# Designing a minibinder for an archaeal HNH endonuclease

The site on this archaeal HNH endonuclease poses a mixed chemical problem. Its helices present aromatic and aliphatic side chains among arginines and lysines, beside a polar loop, so a binder must cover greasy surface while accommodating charges and hydrogen-bonding groups.

Target sequence: MPYKDPEKRRENSRKYREDNKEEISRKRKEYVEKNKEKLDTYTKEYNASSSGKIVRANYTATHKEENKLYREKNKEKIKKQQHENYLKNREAVIKRTTKYHQEHREERKQWYSKYYQDIRLKVLARVDPNMKCAMCGCDDTRFLEVNHIKGGGNKEVQERRKESHTTSSNMILLIHTGKRDVKDLNLLCRACNSIDHLERVYGKTGLKVVWDKETTK

Starting binder: GKSLDEQLDEVLEELESADEDDFYDLFDEAFTIFAEMIALFGGDIEEFEEYMAENHPDFFEHYEAYKKFEQ

Here is the predicted structure of the unmutated complex.
Amino acid sequence: MPYKDPEKRRENSRKYREDNKEEISRKRKEYVEKNKEKLDTYTKEYNASSSGKIVRANYTATHKEENKLYREKNKEKIKKQQHENYLKNREAVIKRTTKYHQEHREERKQWYSKYYQDIRLKVLARVDPNMKCAMCGCDDTRFLEVNHIKGGGNKEVQERRKESHTTSSNMILLIHTGKRDVKDLNLLCRACNSIDHLERVYGKTGLKVVWDKETTK
Amino acid sequence: GKSLDEQLDEVLEELESADEDDFYDLFDEAFTIFAEMIALFGGDIEEFEEYMAENHPDFFEHYEAYKKFEQ
């Protein structure tokens, strides 16, 4: 049990850092001073490279683990400081934030809708850059939906529900964040999507959607 | 019950696959949790935002877009 005696662990860590504080800081400062121009040049070139992008992703993952370990090692100290900060600032912070939240409700709702729709359009374009229904050719983006080419949308939602709390079948934000690729997806308008579903259940229906571009002028 | 971190994690997990209506409600719910979390950082919004960027980068994108709207 690595945290069976957390207060003793915290004491040992604090003592080491205190006993060696000036030496650790001095060595770090010397290195940075000696290598400043080289480090600045290297960092700039590296950050622009493909390898730099991969290393930053790995650094973020490693840093997340280090933060988790730090919090576990210092749990009691952090808990005490958080409680003191909470009591000191709680009412003022909550009052200010809640007042702002209440004052702009309608504007905020309109903003959420617009923001989500902007993301939705970017996702539709990623699924199909032509932004057209694969069956009828409808190009009115208000009517387009993301569709599983081979079906299985319900199965995918059920699998996600086993691992998370979500009840939604919506993939828009998952695609936007890169957590879901688009390889097996296309776009169907709402009407064609409904017919596609019916035909998976009952077989061919004889129903057909016609997108008449001339009448939409 | 649940700690603030656990409450936030649950809301943000649901938000990952939210439709438009749920997105509004879940983001608003996250915002109420933020008030309590900022208080834990002593009102240090920069420290809170660093925490969010490191631990919830996908949501932090939405949050930054919202901050620009506030201005």

All structures and binding outcomes here come from computer prediction, not experiment. Each mutant is built from, and compared with, the incumbent, the best design so far. Substitutions are always in the binder.

## Ser17Asp, Tyr24Glu, Ala65Glu

Q: What do these added acids do?

A: Predicted binding is sharply reduced, and no reliable pose emerges. In the incumbent, Ser17 hydrogen-bonds to target Thr166, Tyr24 rests on target Lys109 and Tyr112, and Ala65 meets target Trp111 and Tyr115. Charges may be costly against those rings.

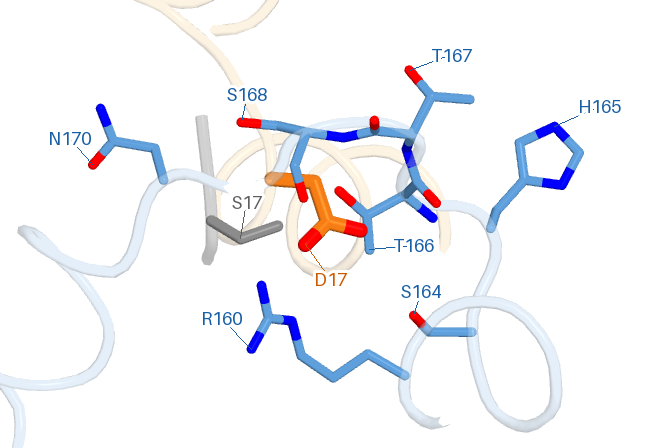
Ser17Asp laid onto the incumbent's pose near target Thr166 and Ser168, with the old side chain gray, the new orange and target residues blue. These views use one predicted model apiece and draw its polar contacts as dashes; only those that persist from model to model count as bonds in the text.

## Glu13Asp, Phe27Ala, Tyr66His

Q: How do smaller side chains fare here?

A: The mutant is predicted to bind more weakly, and its pose shifts. Asp13 still touches target Ser164, and His66 adds target Tyr112 to its neighbors. Ala27 keeps target Tyr112 but loses Trp111, a plausible source of the decline.

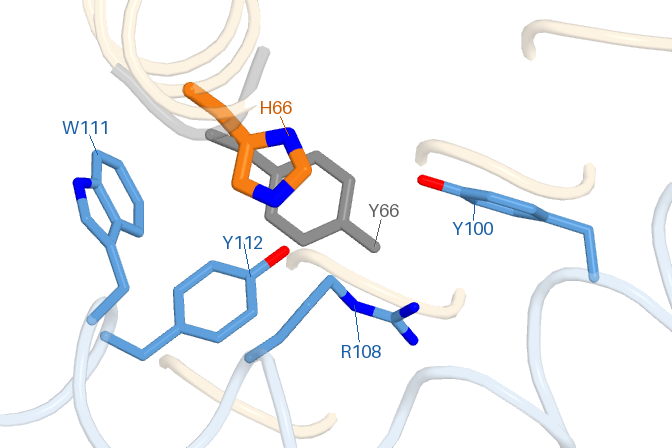
Tyr66His with target Arg108, Trp111 and Tyr112.

## Asp19Tyr, Phe23Leu, Tyr51Lys

Q: What follows from this combination?

A: Predicted binding is greatly reduced, leaving the pose uncertain. The incumbent's Phe23 nestles among target Tyr112, Tyr115, Tyr116 and Leu173, which leucine may fill less well. However, Asp19 also touches target Asn170, and Tyr51, without lasting target contacts, could matter to the fold.

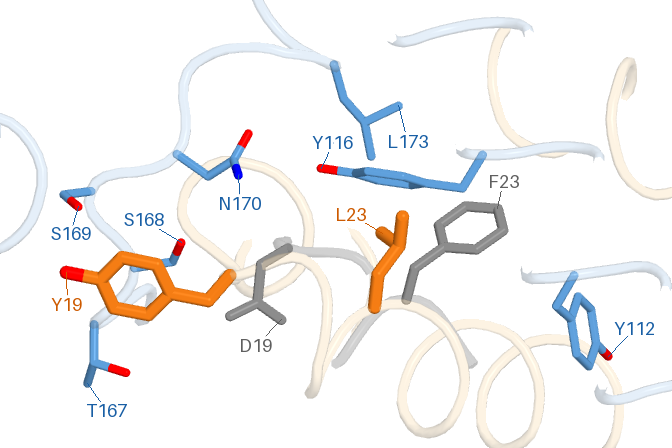
Phe23Leu and Asp19Tyr overlaid on the incumbent's pose near target Tyr112, Tyr116 and Asn170.

## Asp58Ala, His62Leu, Ala65Pro

Q: How does the fourth helix take these substitutions?

A: Much weaker binding is predicted, with no dependable pose. The substitutions remove the groups behind Asp58's salt bridge to target Lys179 and His62's hydrogen bond to target Tyr115. Proline may also distort the helix.

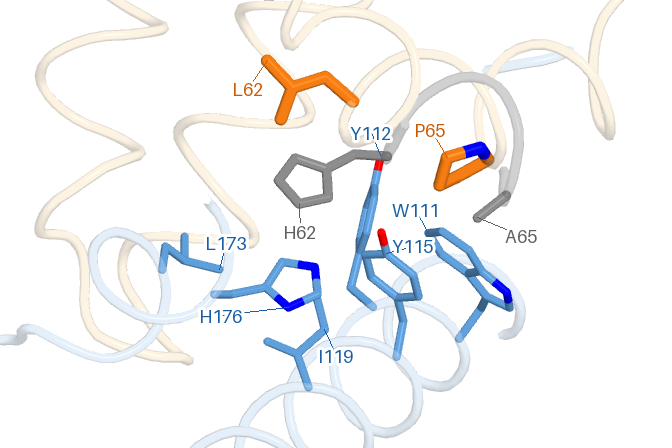
Ala65Pro and His62Leu on the incumbent's pose, with target Trp111 and Tyr115.

## Leu15Met, Phe23Glu, Phe27Tyr

Q: What happens with this trio?

A: Predicted binding falls steeply, and the complex cannot be placed with confidence. Leu15 only grazes target Leu173, whereas both phenylalanines lie against target aromatics. A carboxylate at position 23 seems the poorest match, though its effect is not isolated.

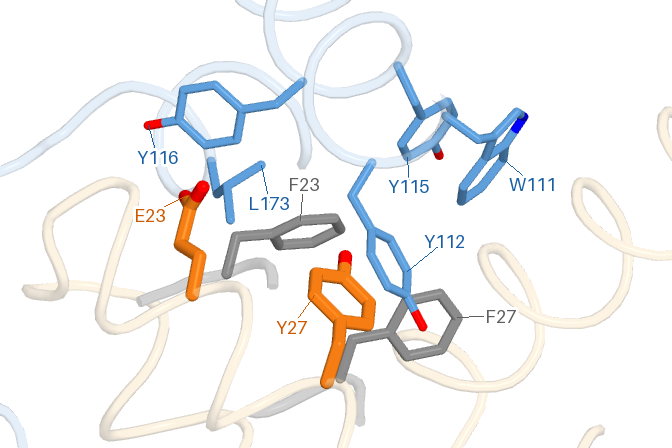
Phe23Glu and Phe27Tyr on the incumbent's pose, with target Trp111, Tyr112 and Tyr116.

## Ala18Gly, Tyr24Phe, Ala39Leu

Q: What does this set do?

A: Predicted binding is improved, and this mutant becomes the incumbent. Phe24 keeps target Lys109 and Tyr112 and adds Arg105 and Arg108, whose long side chains can lie against a ring. Leu39 reaches beyond target Tyr86 to Asn89 and Val93. Gly18 gives up a backbone hydrogen bond to target Tyr116, and the pose shifts. Broader packing may outweigh that loss, but the substitutions share the credit.

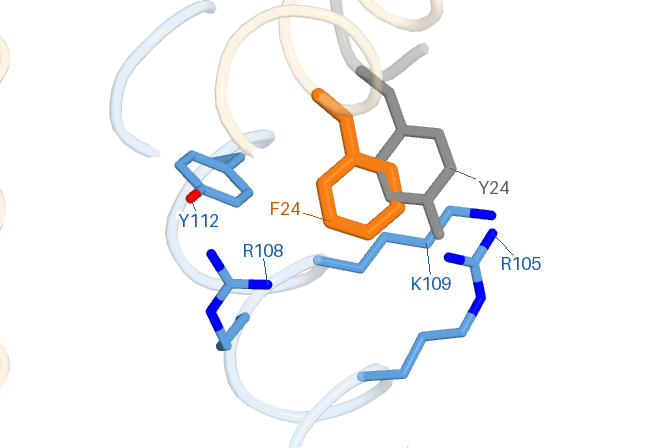
Tyr24Phe with target Arg105, Arg108, Lys109 and Tyr112.

## Glu13His, Leu40Gln, Ala65Lys

Q: How do these polar replacements fare?

A: The mutant is predicted to bind far more weakly and lacks a trustworthy pose. In the incumbent, Glu13 touches target Ser164 and Leu40 leans on target Tyr86. Glutamine may weaken that hydrophobic contact, while lysine at 65 may crowd target Trp111 and Tyr115.

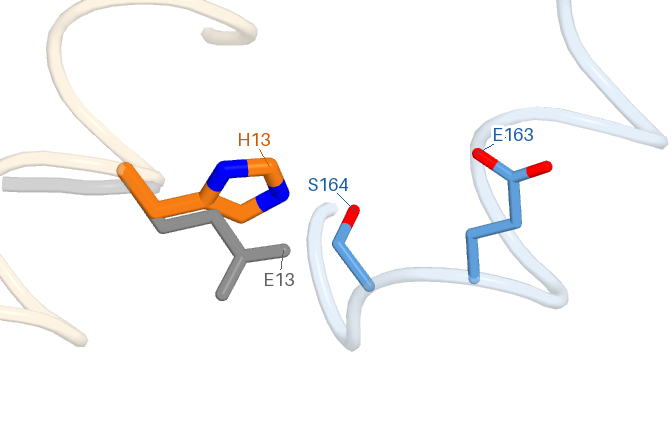
Glu13His on the incumbent's pose, beside target Glu163 and Ser164.

## Phe23Ser, Glu46Arg, Glu61Asp

Q: What is the effect of these substitutions?

A: Predicted binding is reduced. Ser23 hydrogen-bonds to target Tyr112 but loses the ring's contacts with target Tyr115, Tyr116 and Leu173. The shorter Asp61 loses a hydrogen bond to target His176, and position 46 stays off the interface. A pose survives without Phe23, so losing that ring alone probably does not explain the earlier collapses.

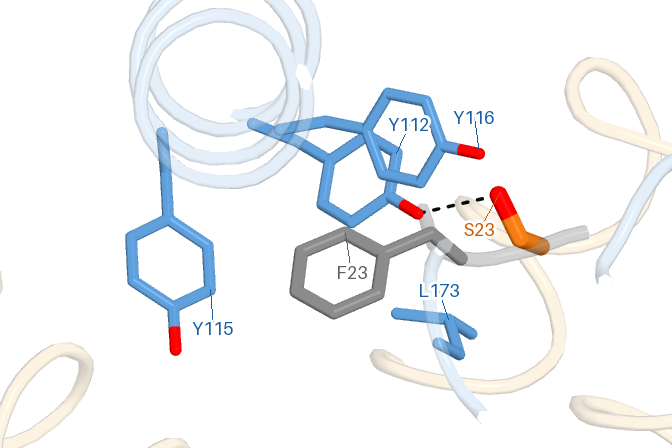
Phe23Ser with target Tyr112, Tyr115, Tyr116 and Leu173.

## Glu13Asp, Ala35Glu, Ala65Pro

Q: How does this combination compare?

A: A large reduction in binding is predicted, without a credible pose. Ala35 only brushes target Val93 and Thr97, where glutamate could bring unwelcome bulk and charge, and proline again threatens the fourth helix. Asp13 is a less likely cause, since an earlier mutant holds a pose with it.

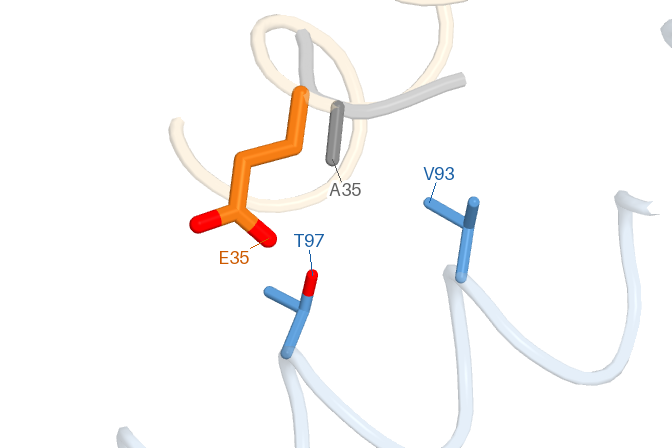
Ala35Glu on the incumbent's pose, near target Val93 and Thr97.

## Glu20Met, Phe27Ile, Gly42Ser

Q: What comes of this set?

A: Predicted binding is much reduced, and the pose is unresolved. Methionine cannot reproduce Glu20's hydrogen bonds to target Ser113 and Gln117, and isoleucine lacks the flat face that Phe27 offers target Tyr112. Gly42, in a loop, scarcely meets target Gln82.

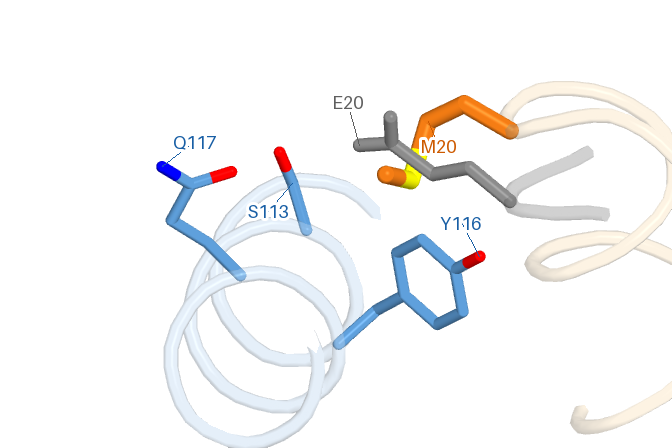
Glu20Met with target Ser113, Tyr116 and Gln117.

## Glu16Met, Gly18Thr, His62Arg

Q: How does the design respond to these substitutions?

A: Far weaker binding is predicted, with no convincing pose. Met16 cannot keep Glu16's salt bridge to target Lys179, and arginine may not fit where His62 hydrogen-bonds to target Tyr115. Threonine could also constrain the binder's loop at 18.

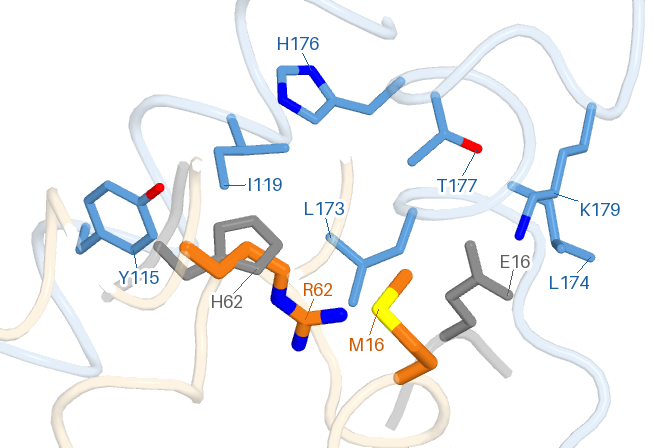
Glu16Met and His62Arg on the incumbent's pose, with target Tyr115, Leu174 and Lys179.

## Glu13Asn, Thr32Ile, Glu70Arg

Q: What do these exchanges do?

A: The mutant is predicted to bind more tightly and becomes the incumbent. Asn13 trades contact with target Ser164 for a hydrogen bond to the backbone of target Glu163, and binder Glu14 gains bonds to the backbone of target His165 and Thr166. Ile32 gives target Ile94 a greasier partner. Arg70 keeps the hydrogen bond to target Tyr100 and also lies against it. Any of these may contribute.

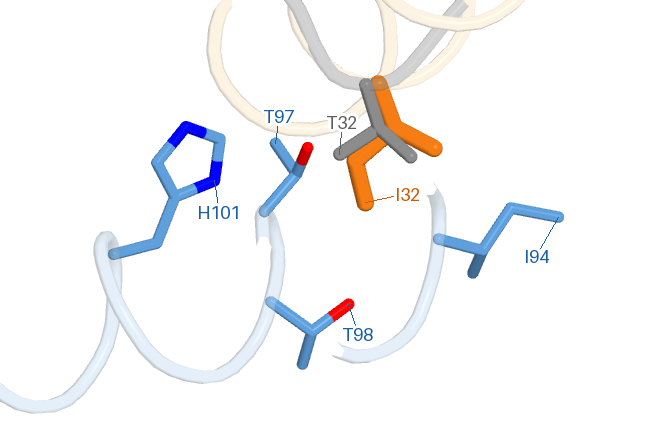
Thr32Ile with target Ile94, Thr97 and Thr98.

## Asn13Glu, Leu39Ala, Arg70Glu

Q: What happens when these positions revert to their starting residues?

A: Predicted binding is strongly reduced, and the pose shifts. Glu13 hardly reaches target Glu163, binder Glu14 loses its bonds to the target loop's backbone, and Ala39 loses target Asn89. Glu70 keeps both kinds of contact with target Tyr100, so its contacts do not explain the drop. The reverted residues matter as a group, with individual shares unknown.

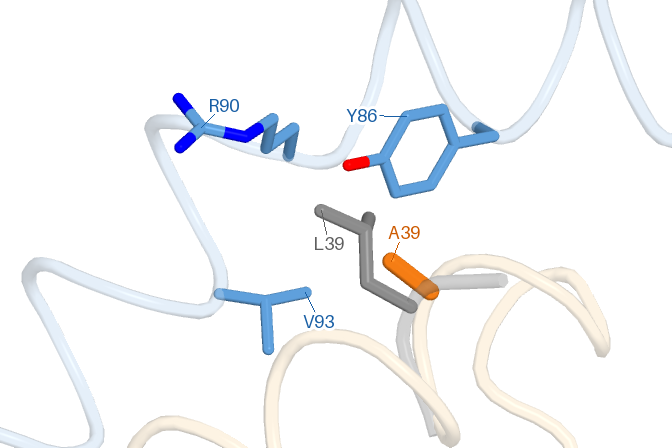
Leu39Ala near target Tyr86, Arg90 and Val93, with the incumbent laid onto the mutant's pose.

## Glu14Gln, Glu20Ile, Glu36Phe

Q: What does replacing these glutamates do?

A: Predicted binding drops greatly, and no pose is well supported. In the incumbent, Glu14 bonds to the target loop, Glu20 to target Ser113 and Gln117, and Glu36 to target Tyr86 and Arg90. Glutamine might preserve some hydrogen bonding, but isoleucine and phenylalanine side chains cannot.

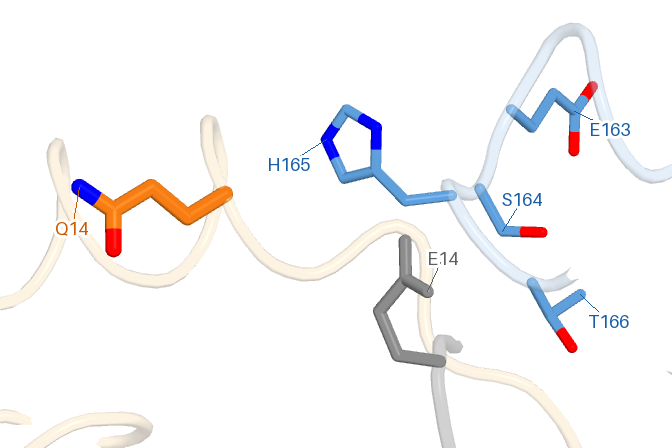
Glu14Gln on the incumbent's pose, with target Ser164, His165 and Thr166.

## Ile32Tyr, Phe69Met, Arg70Leu

Q: How does this trio fare?

A: The mutant is predicted to bind much more weakly. Tyr32 meets target Thr98 instead of Ile94, Met69 keeps target Trp111 but loses Glu107, and Leu70 loses the hydrogen bond and most contact with target Tyr100. Binder Asp44's salt bridge to target Arg71 also disappears. These losses probably add up.

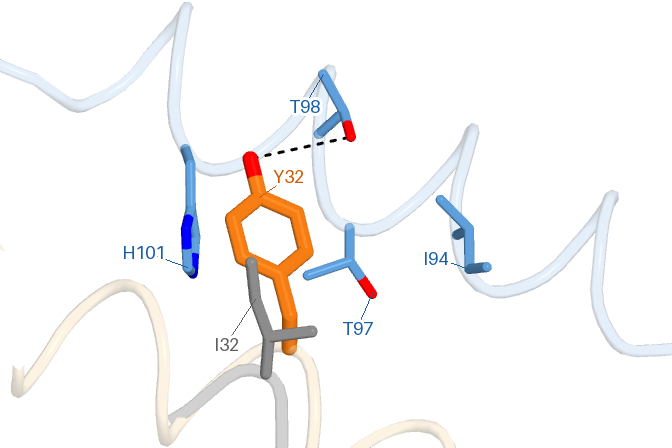
Ile32Tyr with target Ile94, Thr97 and Thr98.

## What this target wants

The best design carries Glu13Asn, Ala18Gly, Tyr24Phe, Thr32Ile, Ala39Leu and Glu70Arg. Its predicted binding is greatly improved over the start, with a confidently modelled interface.

Final binder: GKSLDEQLDEVLNELESGDEDDFFDLFDEAFIIFAEMILLFGGDIEEFEEYMAENHPDFFEHYEAYKKFRQ

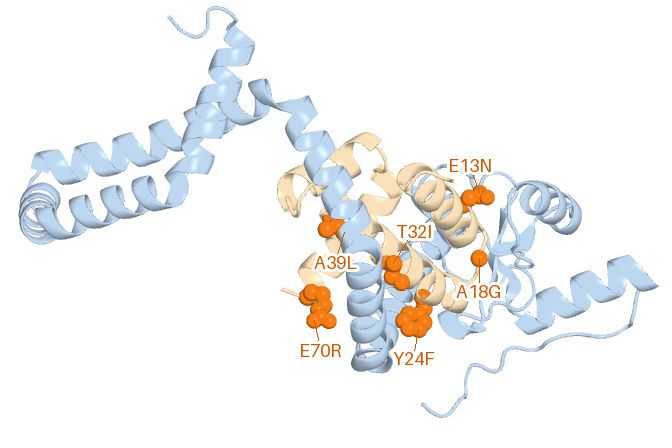
The final complex, with the target pale blue, the binder pale orange and side chains that differ from the start as orange spheres.

The predictions favor an aromatic core, with binder Phe23, Phe24 and Phe27 around target Tyr112, and binder Tyr66, Phe69 and a small Ala65 against target Trp111. Aliphatic side chains at binder positions 32, 39 and 40 suit the target stretch from Tyr86 to Ile94.

Around this core, they favor binder acids at 16 and 58 for target Lys179, at 28 for target Arg108, at 36 for target Arg90, and at 44 and 47 for target Arg71. Binder Asn13, Glu14, Glu20, Glu61, His62 and Arg70 supply hydrogen bonds.

They disfavor shrinking the core rings, replacing polar partners with hydrophobic side chains, and putting charge or proline at binder position 65. Because every mutant combines substitutions, these preferences remain inferences.